# A nanobody against a Desulfobacterales purine nucleoside phosphorylase

The surface this nanobody covers on purine nucleoside phosphorylase from Desulfobacterales has three parts: an N-terminal strand with an exposed tryptophan, a stretch rich in arginine and lysine, and a loop near the C-terminus. All structures and outcomes described here are computed, and none has been measured.

Target sequence: MRWVCDGMLRYLQFPMLAELHGFRHGIFTRFSVAQDGRKKPFNIGRGGPFLENETLSNRRRMIRATGFPTAVYARQVHGADVATWTADAVPSTFDETASADLQGDALLTRATGTGLVIQTADCQSVMLADPVARVVANVHAGWRGSIQNILERTVQTMKQRFGCRPEHLICGIGPSLGPCCAEFIHFRREIPKSYWVYRREGDRFDFWRMSTDQLVKTGVKRRNITVSGLCTRCNPQLFFSYRGQGRSAGRFAAVIGLTS

Starting nanobody: QVQLVESGGGLAKPGGSLRLSCVATGTISRNDTLGWYRQAPGKDRELVAEILNERLTLYADSVKGRFTISRDDAKNAVYLQMSDLKSEDTAVYYCNIWRILDPRSDDAVEYYWGQGTRVTVSS

Backbone model:
Amino acid sequence: MRWVCDGMLRYLQFPMLAELHGFRHGIFTRFSVAQDGRKKPFNIGRGGPFLENETLSNRRRMIRATGFPTAVYARQVHGADVATWTADAVPSTFDETASADLQGDALLTRATGTGLVIQTADCQSVMLADPVARVVANVHAGWRGSIQNILERTVQTMKQRFGCRPEHLICGIGPSLGPCCAEFIHFRREIPKSYWVYRREGDRFDFWRMSTDQLVKTGVKRRNITVSGLCTRCNPQLFFSYRGQGRSAGRFAAVIGLTS
Amino acid sequence: QVQLVESGGGLAKPGGSLRLSCVATGTISRNDTLGWYRQAPGKDRELVAEILNERLTLYADSVKGRFTISRDDAKNAVYLQMSDLKSEDTAVYYCNIWRILDPRSDDAVEYYWGQGTRVTVSS
């Protein structure tokens, strides 16, 4: 991961995605930083413990830093639904952040000038780019979405709707709850037995490896998949974490889009 | 409480090098964010570099490629190697530790600042 600053904002990048011409992405971190070094929470999640006006202001700052004219936010329900954004699907009403919401835990587009936004605090944001077909996806993968194969569904939708080829995809698995902290004491009820191969000591699960294997199974080349290796609970300086912070946790953003 | 002592400042010529050191009186945790800030006369304090661990480093655009931040947690130290110095690098340089006391709270944080070390770059 590459750590970058843009004014007061701090974000992380995957080197392989950052090298793609006409693509732009970033994973915005828990704190913005004033010029003098003072740090403030940088929450982009609405309806939580943060003031609505602060949240909307942070969303505008984030979108401005990305350079995208518009942002599309997933209305995440921890499902496995995949939604496609088109330029002619621009809503008749924009909210105060020049943005729109789209129902689904995975977002796809070929439209230029649109940032696809996933928000999280422990769940994975998985970014996919096809540099040949010129398509991006951003996926919210929690444990429920993972066991429902949301990544497979996303790749299949990219193939069917846009002619993407899995062997062309460049993928990044963002900061999330790592195998060090992803404890599921009720896994026998919650996780199908076929996924128990990902269990580690202390009923902890390696969802990073699970997501990697699911992508490879679709035909994505392993060398084209990067795992951030950053646990959100272990890195409170960078990330909100529901497991680490409980109900007071905000949400940080993963954004990817086409500039051209 | 943590106290920070900077050293290694002084006079340099353009194109020269200096190495700043900062030693803490307490233990530096691997989860602490360590940084260097600077303040030129008549200007606001600004970020120079930050390091969370050996892999996550961040630099201001004005120093990228010329300065290198490093940390030695065993010695409770953070360093700034400055190369290809320019007159605009003239400032007082401050060492900083940012520490989260309670990850459950956004406000349970502490900042520790050194007294600064002066760097002057002139021909």

Residues are numbered sequentially along each chain, not by an antibody scheme. At the outset, the binder's CDR2 lies against target Trp3 and its neighbors, with binder Glu50 forming salt bridges to target Arg10 and Lys39. CDR3 spans the target's Arg30 to Pro41 stretch and the loop bearing Pro236 and Gln237. Each mutant is made from the current lead, initially the starting nanobody, and compared with it.

## L58I

For the L58I mutant, predicted affinity declines. Leu58 in CDR2 rests against target Trp3, Val4, Cys5 and Arg10. Isoleucine keeps only Trp3 and Arg10, and binder Glu50 also loses its packing on Trp3. The two side chains are equal in size, so branching closer to the backbone probably fits this strand less well.

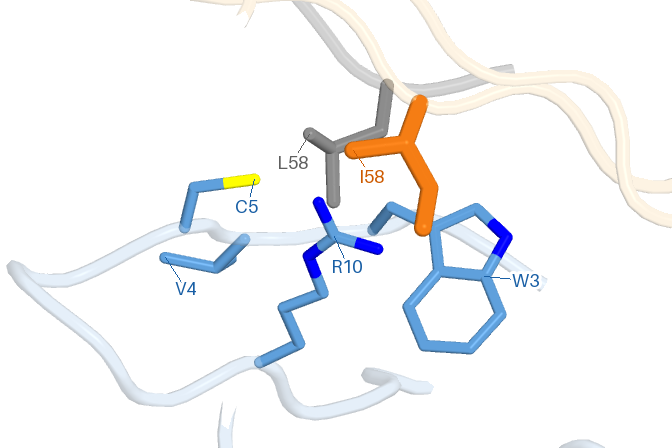
L58I beside target Trp3, Val4, Cys5 and Arg10, with the old side chain gray, the new one orange and target residues blue. These views use one predicted model apiece and draw its polar contacts as dashes; some don't hold up in repeat predictions, and the text doesn't count them.

## L58K + Y111I

L58K + Y111I seems to diminish predicted affinity sharply, and no reliable binding pose emerges. Lysine puts a positive charge where leucine touched target Arg10. In CDR3, isoleucine replaces a tyrosine that lies against target Arg38 and hydrogen-bonds to the Lys39 backbone. Either change could be responsible.

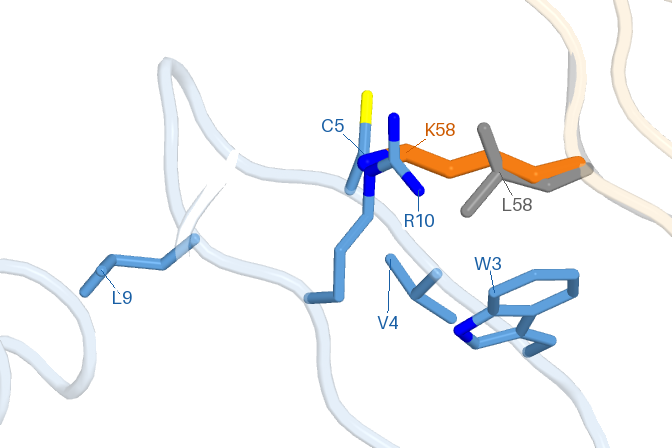
L58K, laid onto the earlier design's pose, with target Trp3, Val4, Cys5, Leu9 and Arg10.

## E54G

Modeling suggests that, upon E54G, the binder loses affinity for the target. Neither residue at this CDR2 position makes a lasting contact, although binder Glu50 no longer packs against target Trp3. Glycine may loosen the loop, but direct contacts do not explain the result.

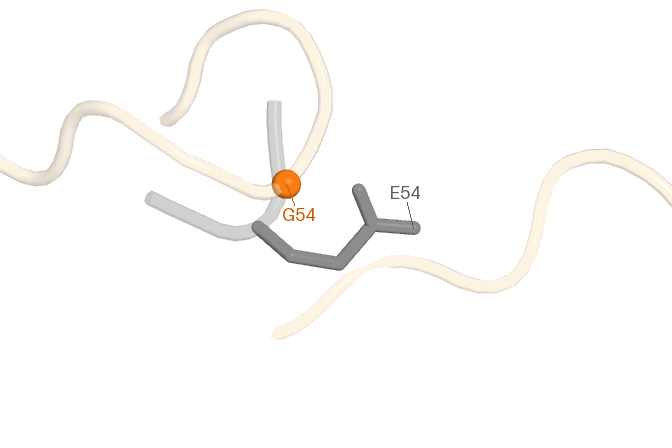
E54G, with no target residue near enough to be drawn.

## L58K + D106G + Y111N

Following L58K + D106G + Y111N, the target is expected to be bound far more weakly than by the current lead. The complex cannot be modeled with confidence. Besides altering positions 58 and 111, this mutant removes CDR3 Asp106, which pairs with target Arg30 and touches target Pro41 and Phe50. Both lysine mutants fare badly, but neither isolates that change.

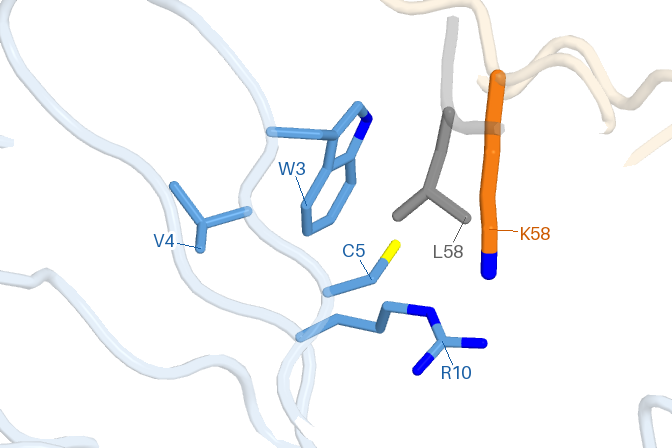
L58K with target Trp3, Val4, Cys5 and Arg10.

## N31I + T57S + W98F

For the N31I + T57S + W98F mutant, computed affinity improves. In CDR3, Phe98 keeps tryptophan's packing against target Phe31 and Lys39 but lets go of Gln237. In CDR1, Ile31 loses the backbone hydrogen bond that Asn31 made to Gln237, while position 57 in CDR2 still only grazes target Trp3.

Elsewhere, binder Asp32 now meets Gln237 and binder Leu56 reaches target Leu12. The smaller ring may let the loops settle differently, though no single change can be credited. All three enter the current lead.

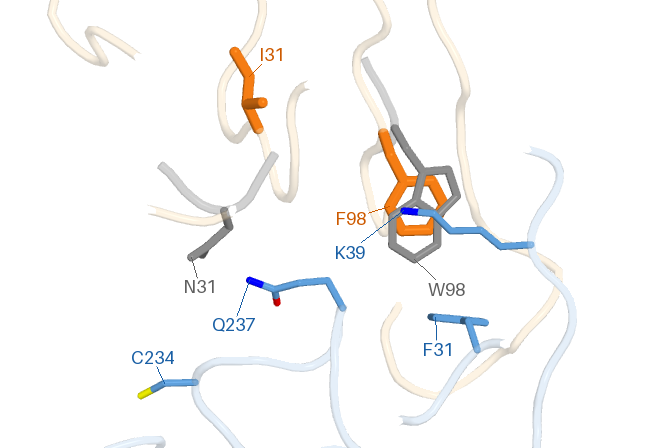
W98F and N31I with target Phe31, Lys39, Cys234 and Gln237.

## Y111D

Y111D seems to diminish affinity greatly in the model. Aspartate barely reaches target Arg38 and Lys39, giving up tyrosine's packing and hydrogen bond. Binder Ile100 gains target Phe31, but the recently acquired contacts of binder Asp32 and Leu56 disappear. In this background, a negative charge near basic residues apparently does not make up for those losses.

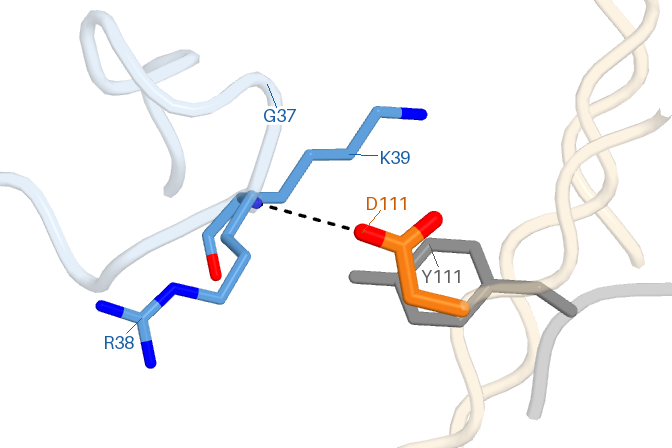
Y111D with target Gly37, Arg38 and Lys39.

## D107Y

Modeling suggests that, upon D107Y, the binder gains a great deal of affinity. Asp107 in CDR3 had no steady partner, whereas tyrosine lies against target Pro41. Aromatic rings pair well with proline, a plausible source of the gain.

Nearby, binder Ser105 adds a backbone hydrogen bond to target Arg30, and binder Asp106 a hydrogen bond to target Gln245. Binder Leu56, Leu58 and Arg104 lose their packing on target Leu12, Arg10 and Gln245, respectively. This mutant becomes the current lead.

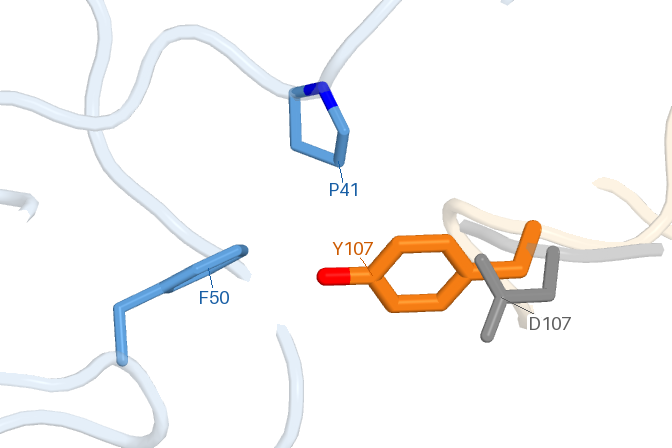
D107Y with target Pro41 and Phe50.

## D32N + P103V + D106P

Following D32N + P103V + D106P, the target is predicted to be bound less well than by the current lead. In CDR1, Asn32 drops aspartate's contact with target Gln237. In CDR3, Val103 preserves proline's contacts and adds target Gln245. Pro106 packs against target Pro41 and Phe50 but cannot keep the Arg30 salt bridge or the Gln245 hydrogen bond, and binder Ser105 also releases Arg30. The loss of this polar network is a likely contributor, though it is not tested alone.

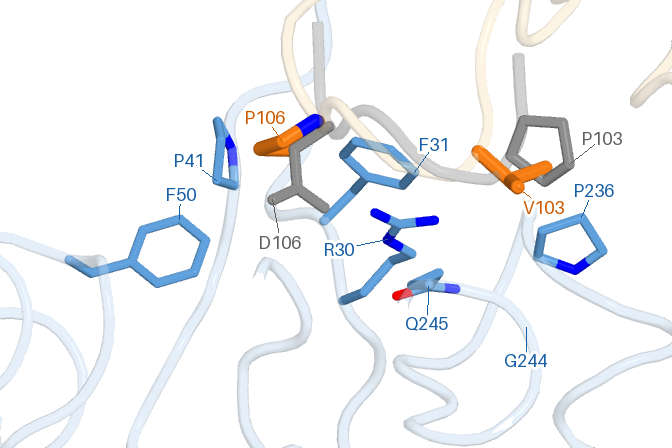
D106P and P103V with target Arg30, Phe31, Pro41, Phe50, Pro236, Gly244 and Gln245.

## S57Y + P103L

For the S57Y + P103L mutant, predicted affinity falls steeply. Leu103 still touches target Pro236 but lacks proline's backbone hydrogen bond to target Arg30. Tyr57, for all its bulk, only brushes target Trp3, and binder Glu50 and Leu56 lose their packing on that ring. New CDR2 hydrogen bonds to target Asn235 and Gln237 do not appear to compensate. Either loop may be the source of the damage.

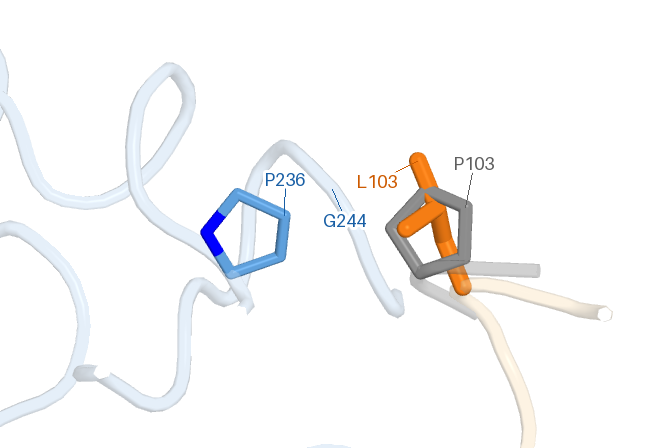
P103L with target Pro236 and Gly244.

## E54N + R55G

E54N + R55G seems to weaken modeled binding. In CDR2, Asn54 gains a hydrogen bond to target Asn235 and neighboring Asn53 gains one to Gln237, while Gly55 gives up only a faint touch on target Met1. The contacts do not account for the decline. As with E54G, an effect on the loop itself is possible.

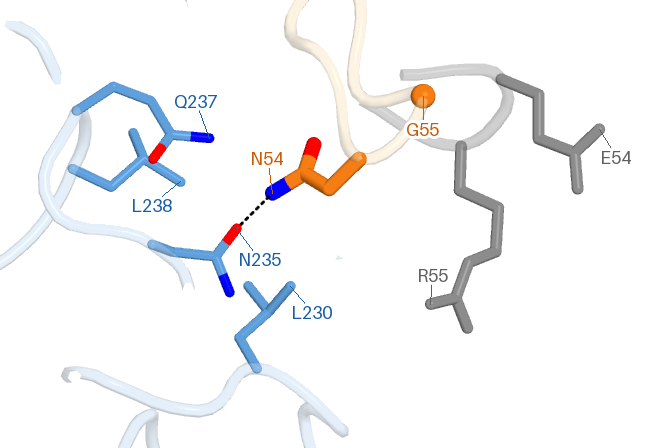
E54N and R55G, with the old binder laid onto the new pose, beside target Leu230, Asn235, Gln237 and Leu238.

## T33I + Y111D

Modeling suggests that, upon T33I + Y111D, the binder gains affinity. In CDR1, Thr33 hydrogen-bonded to target Lys39, whereas Ile33 packs against target Trp3 and Gln237, linking two parts of the surface. Asp111 again sheds tyrosine's contacts and only skims target Gly37, Arg38 and Lys39. Binder Ile31 now packs on Gln237, and framework Arg45 engages target Asp36.

Y111D alone was strongly unfavorable earlier, which makes the isoleucine an appealing explanation. However, Tyr107 has arrived since then, and T33I is not tested by itself. Both changes join the current lead.

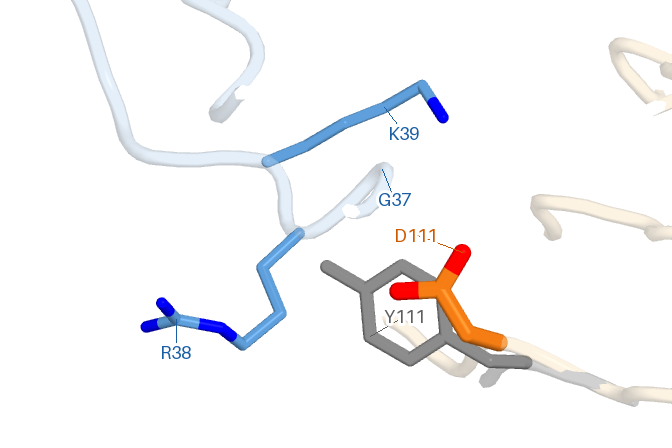
Y111D with target Gly37, Arg38 and Lys39.

## L58Y

Following L58Y, the target is expected to be bound more weakly than by the current lead. Tyrosine keeps target Cys5, hydrogen-bonds to its backbone and adds Val4, but leaves Trp3. Other hydrogen bonds appear, while binder Ile31 loses its packing on target Pro236 and Gln237. Taken with the isoleucine result, this suggests that leucine's particular shape matters here.

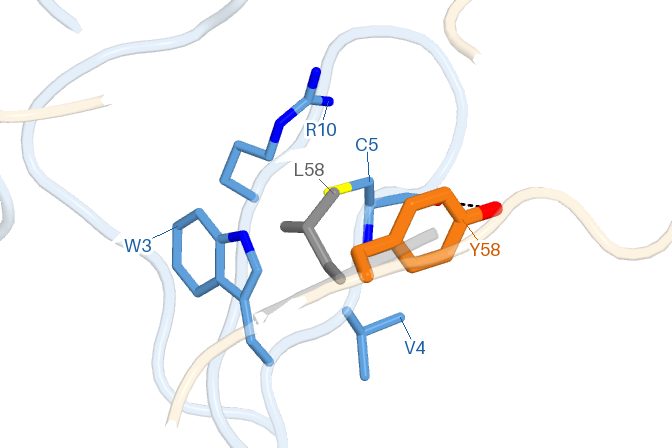
L58Y with target Trp3, Val4, Cys5 and Arg10.

## D111E

For the D111E mutant, computed affinity declines. The longer side chain recovers tyrosine's packing on target Arg38 and its hydrogen bond to the Lys39 backbone. However, binder Ile31 stops packing on target Pro236 and Gln237, and binder Arg45 loses its hydrogen bond to target Asp36. The value of a contact at position 111 seems to depend on how the rest of the binder sits.

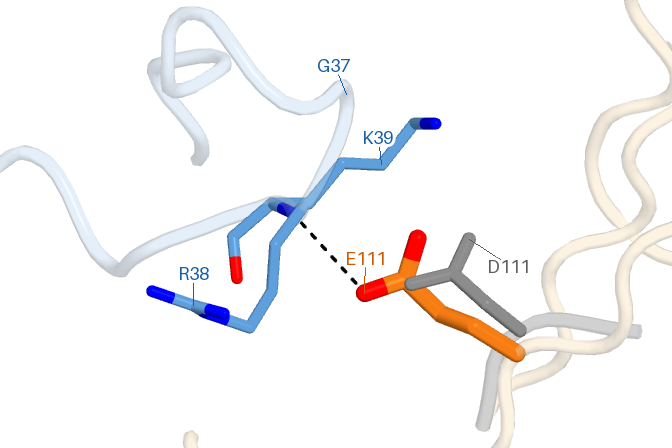
D111E with target Gly37, Arg38 and Lys39.

## R30G + I33S + I100P

R30G + I33S + I100P seems to cut predicted affinity severely, leaving no trustworthy pose. In the current lead, the binder's own Arg30 in CDR1 hydrogen-bonds to the backbone of target Cys234, Ile33 touches target Trp3 and Gln237, and Ile100 in CDR3 rests on target Phe31, Pro236 and Gln237. The changes strip away side-chain bulk and alter backbone freedom together, so their effects cannot be separated.

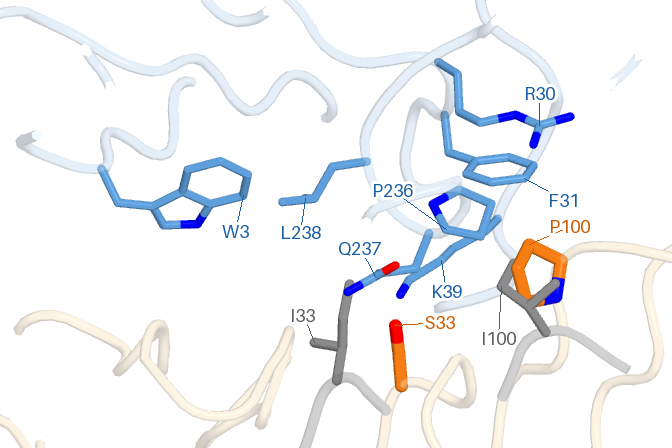
I100P and I33S with target Trp3, Arg30, Phe31, Lys39, Pro236, Gln237 and Leu238.

## I33F + F98D

Modeling suggests that, upon I33F + F98D, the binder loses much of its affinity, and its placement becomes uncertain. Phenylalanine may be too large for the space between target Trp3 and Gln237. Aspartate at 98 could in principle pair with target Lys39, but it removes the ring that covered both that side chain and target Phe31.

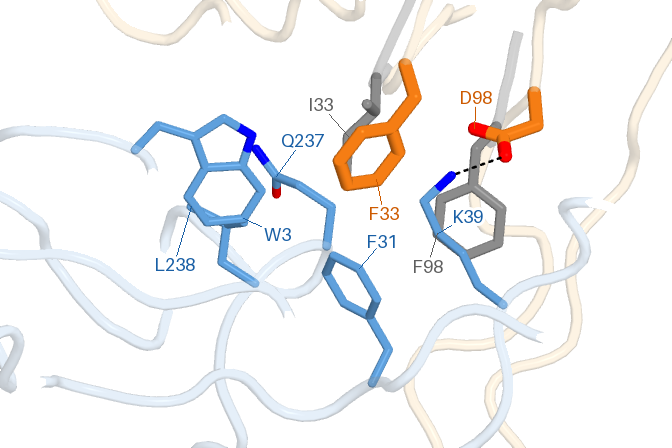
I33F and F98D with target Trp3, Phe31, Lys39, Gln237 and Leu238.

## L52D + S105A

Following L52D + S105A, the target is predicted to be bound far less well than by the current lead, with no dependable pose. Leu52 in CDR2 lies against target Gln237 and Leu238, where burying a charge would probably be costly. Ser105 binds target Arg30 through a backbone hydrogen bond, which alanine could in principle retain. Suspicion therefore falls on L52D, without proof.

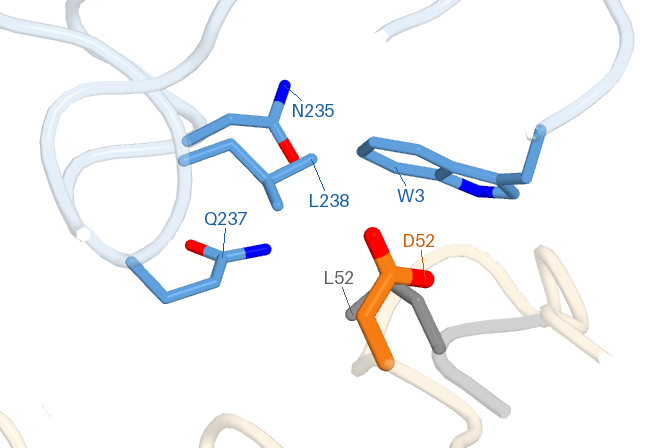
L52D with target Trp3, Asn235, Gln237 and Leu238.

## I100R

For the I100R mutant, predicted affinity drops sharply. Arginine hydrogen-bonds to the backbone of target Pro236 but gives up isoleucine's packing on Phe31, Pro236 and Gln237, and brings its charge close to target Arg30. Binder Ile31 and Ile33 also stop packing on Gln237. Charge repulsion and lost nonpolar contact probably act together.

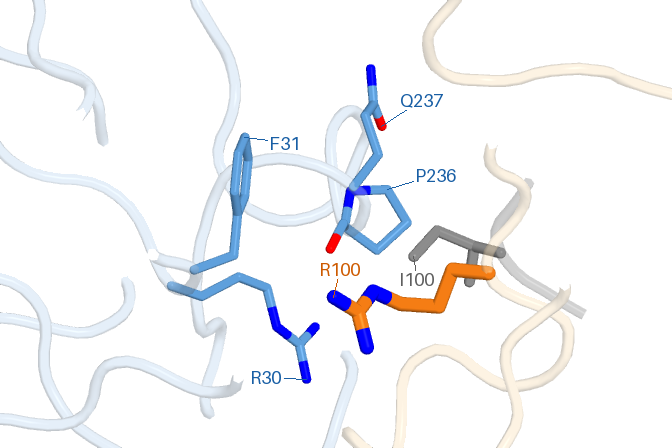
I100R with target Arg30, Phe31, Pro236 and Gln237.

## The resulting design

The best design overall carries N31I + T33I + T57S + W98F + D107Y + Y111D. It is predicted to bind far better than the starting nanobody, and its interface is modeled with confidence.

Final nanobody: QVQLVESGGGLAKPGGSLRLSCVATGTISRIDILGWYRQAPGKDRELVAEILNERLSLYADSVKGRFTISRDDAKNAVYLQMSDLKSEDTAVYYCNIFRILDPRSDYAVEDYWGQGTRVTVSS

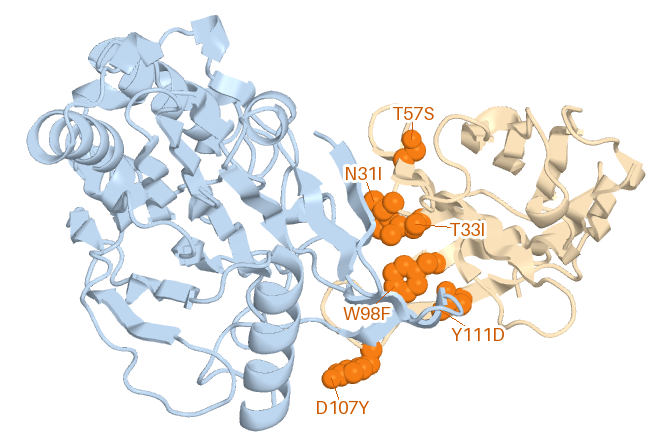
The final complex, with the target pale blue, the binder pale orange and side chains that differ from the start as orange spheres.

## What this target favors

The predictions favor a nonpolar center of moderately sized side chains. Binder Leu58 and Ile33 meet target Trp3, binder Ile31, Leu52 and Ile100 cover the Pro236 to Leu238 loop, and binder Phe98 lies on target Phe31 and Lys39. The clearest gain from one change comes from an aromatic ring at 107, against target Pro41.

Around this center, the favored designs keep acids opposite the target's bases: binder Glu50 with Arg10 and Lys39, and binder Asp106 with Arg30. Backbone hydrogen bonds from binder Pro103 and Ser105 also hold target Arg30. The preference at 111 depends on context, with aspartate ahead of glutamate in the final background.

The predictions disfavor arginine at 100, the tested replacements for Leu58 and glycine at 54. Charges at 52, 58 and 98 are also suspect, though seen only in combinations. An added hydrogen bond is no guarantee of improvement, particularly when nonpolar packing is lost with it.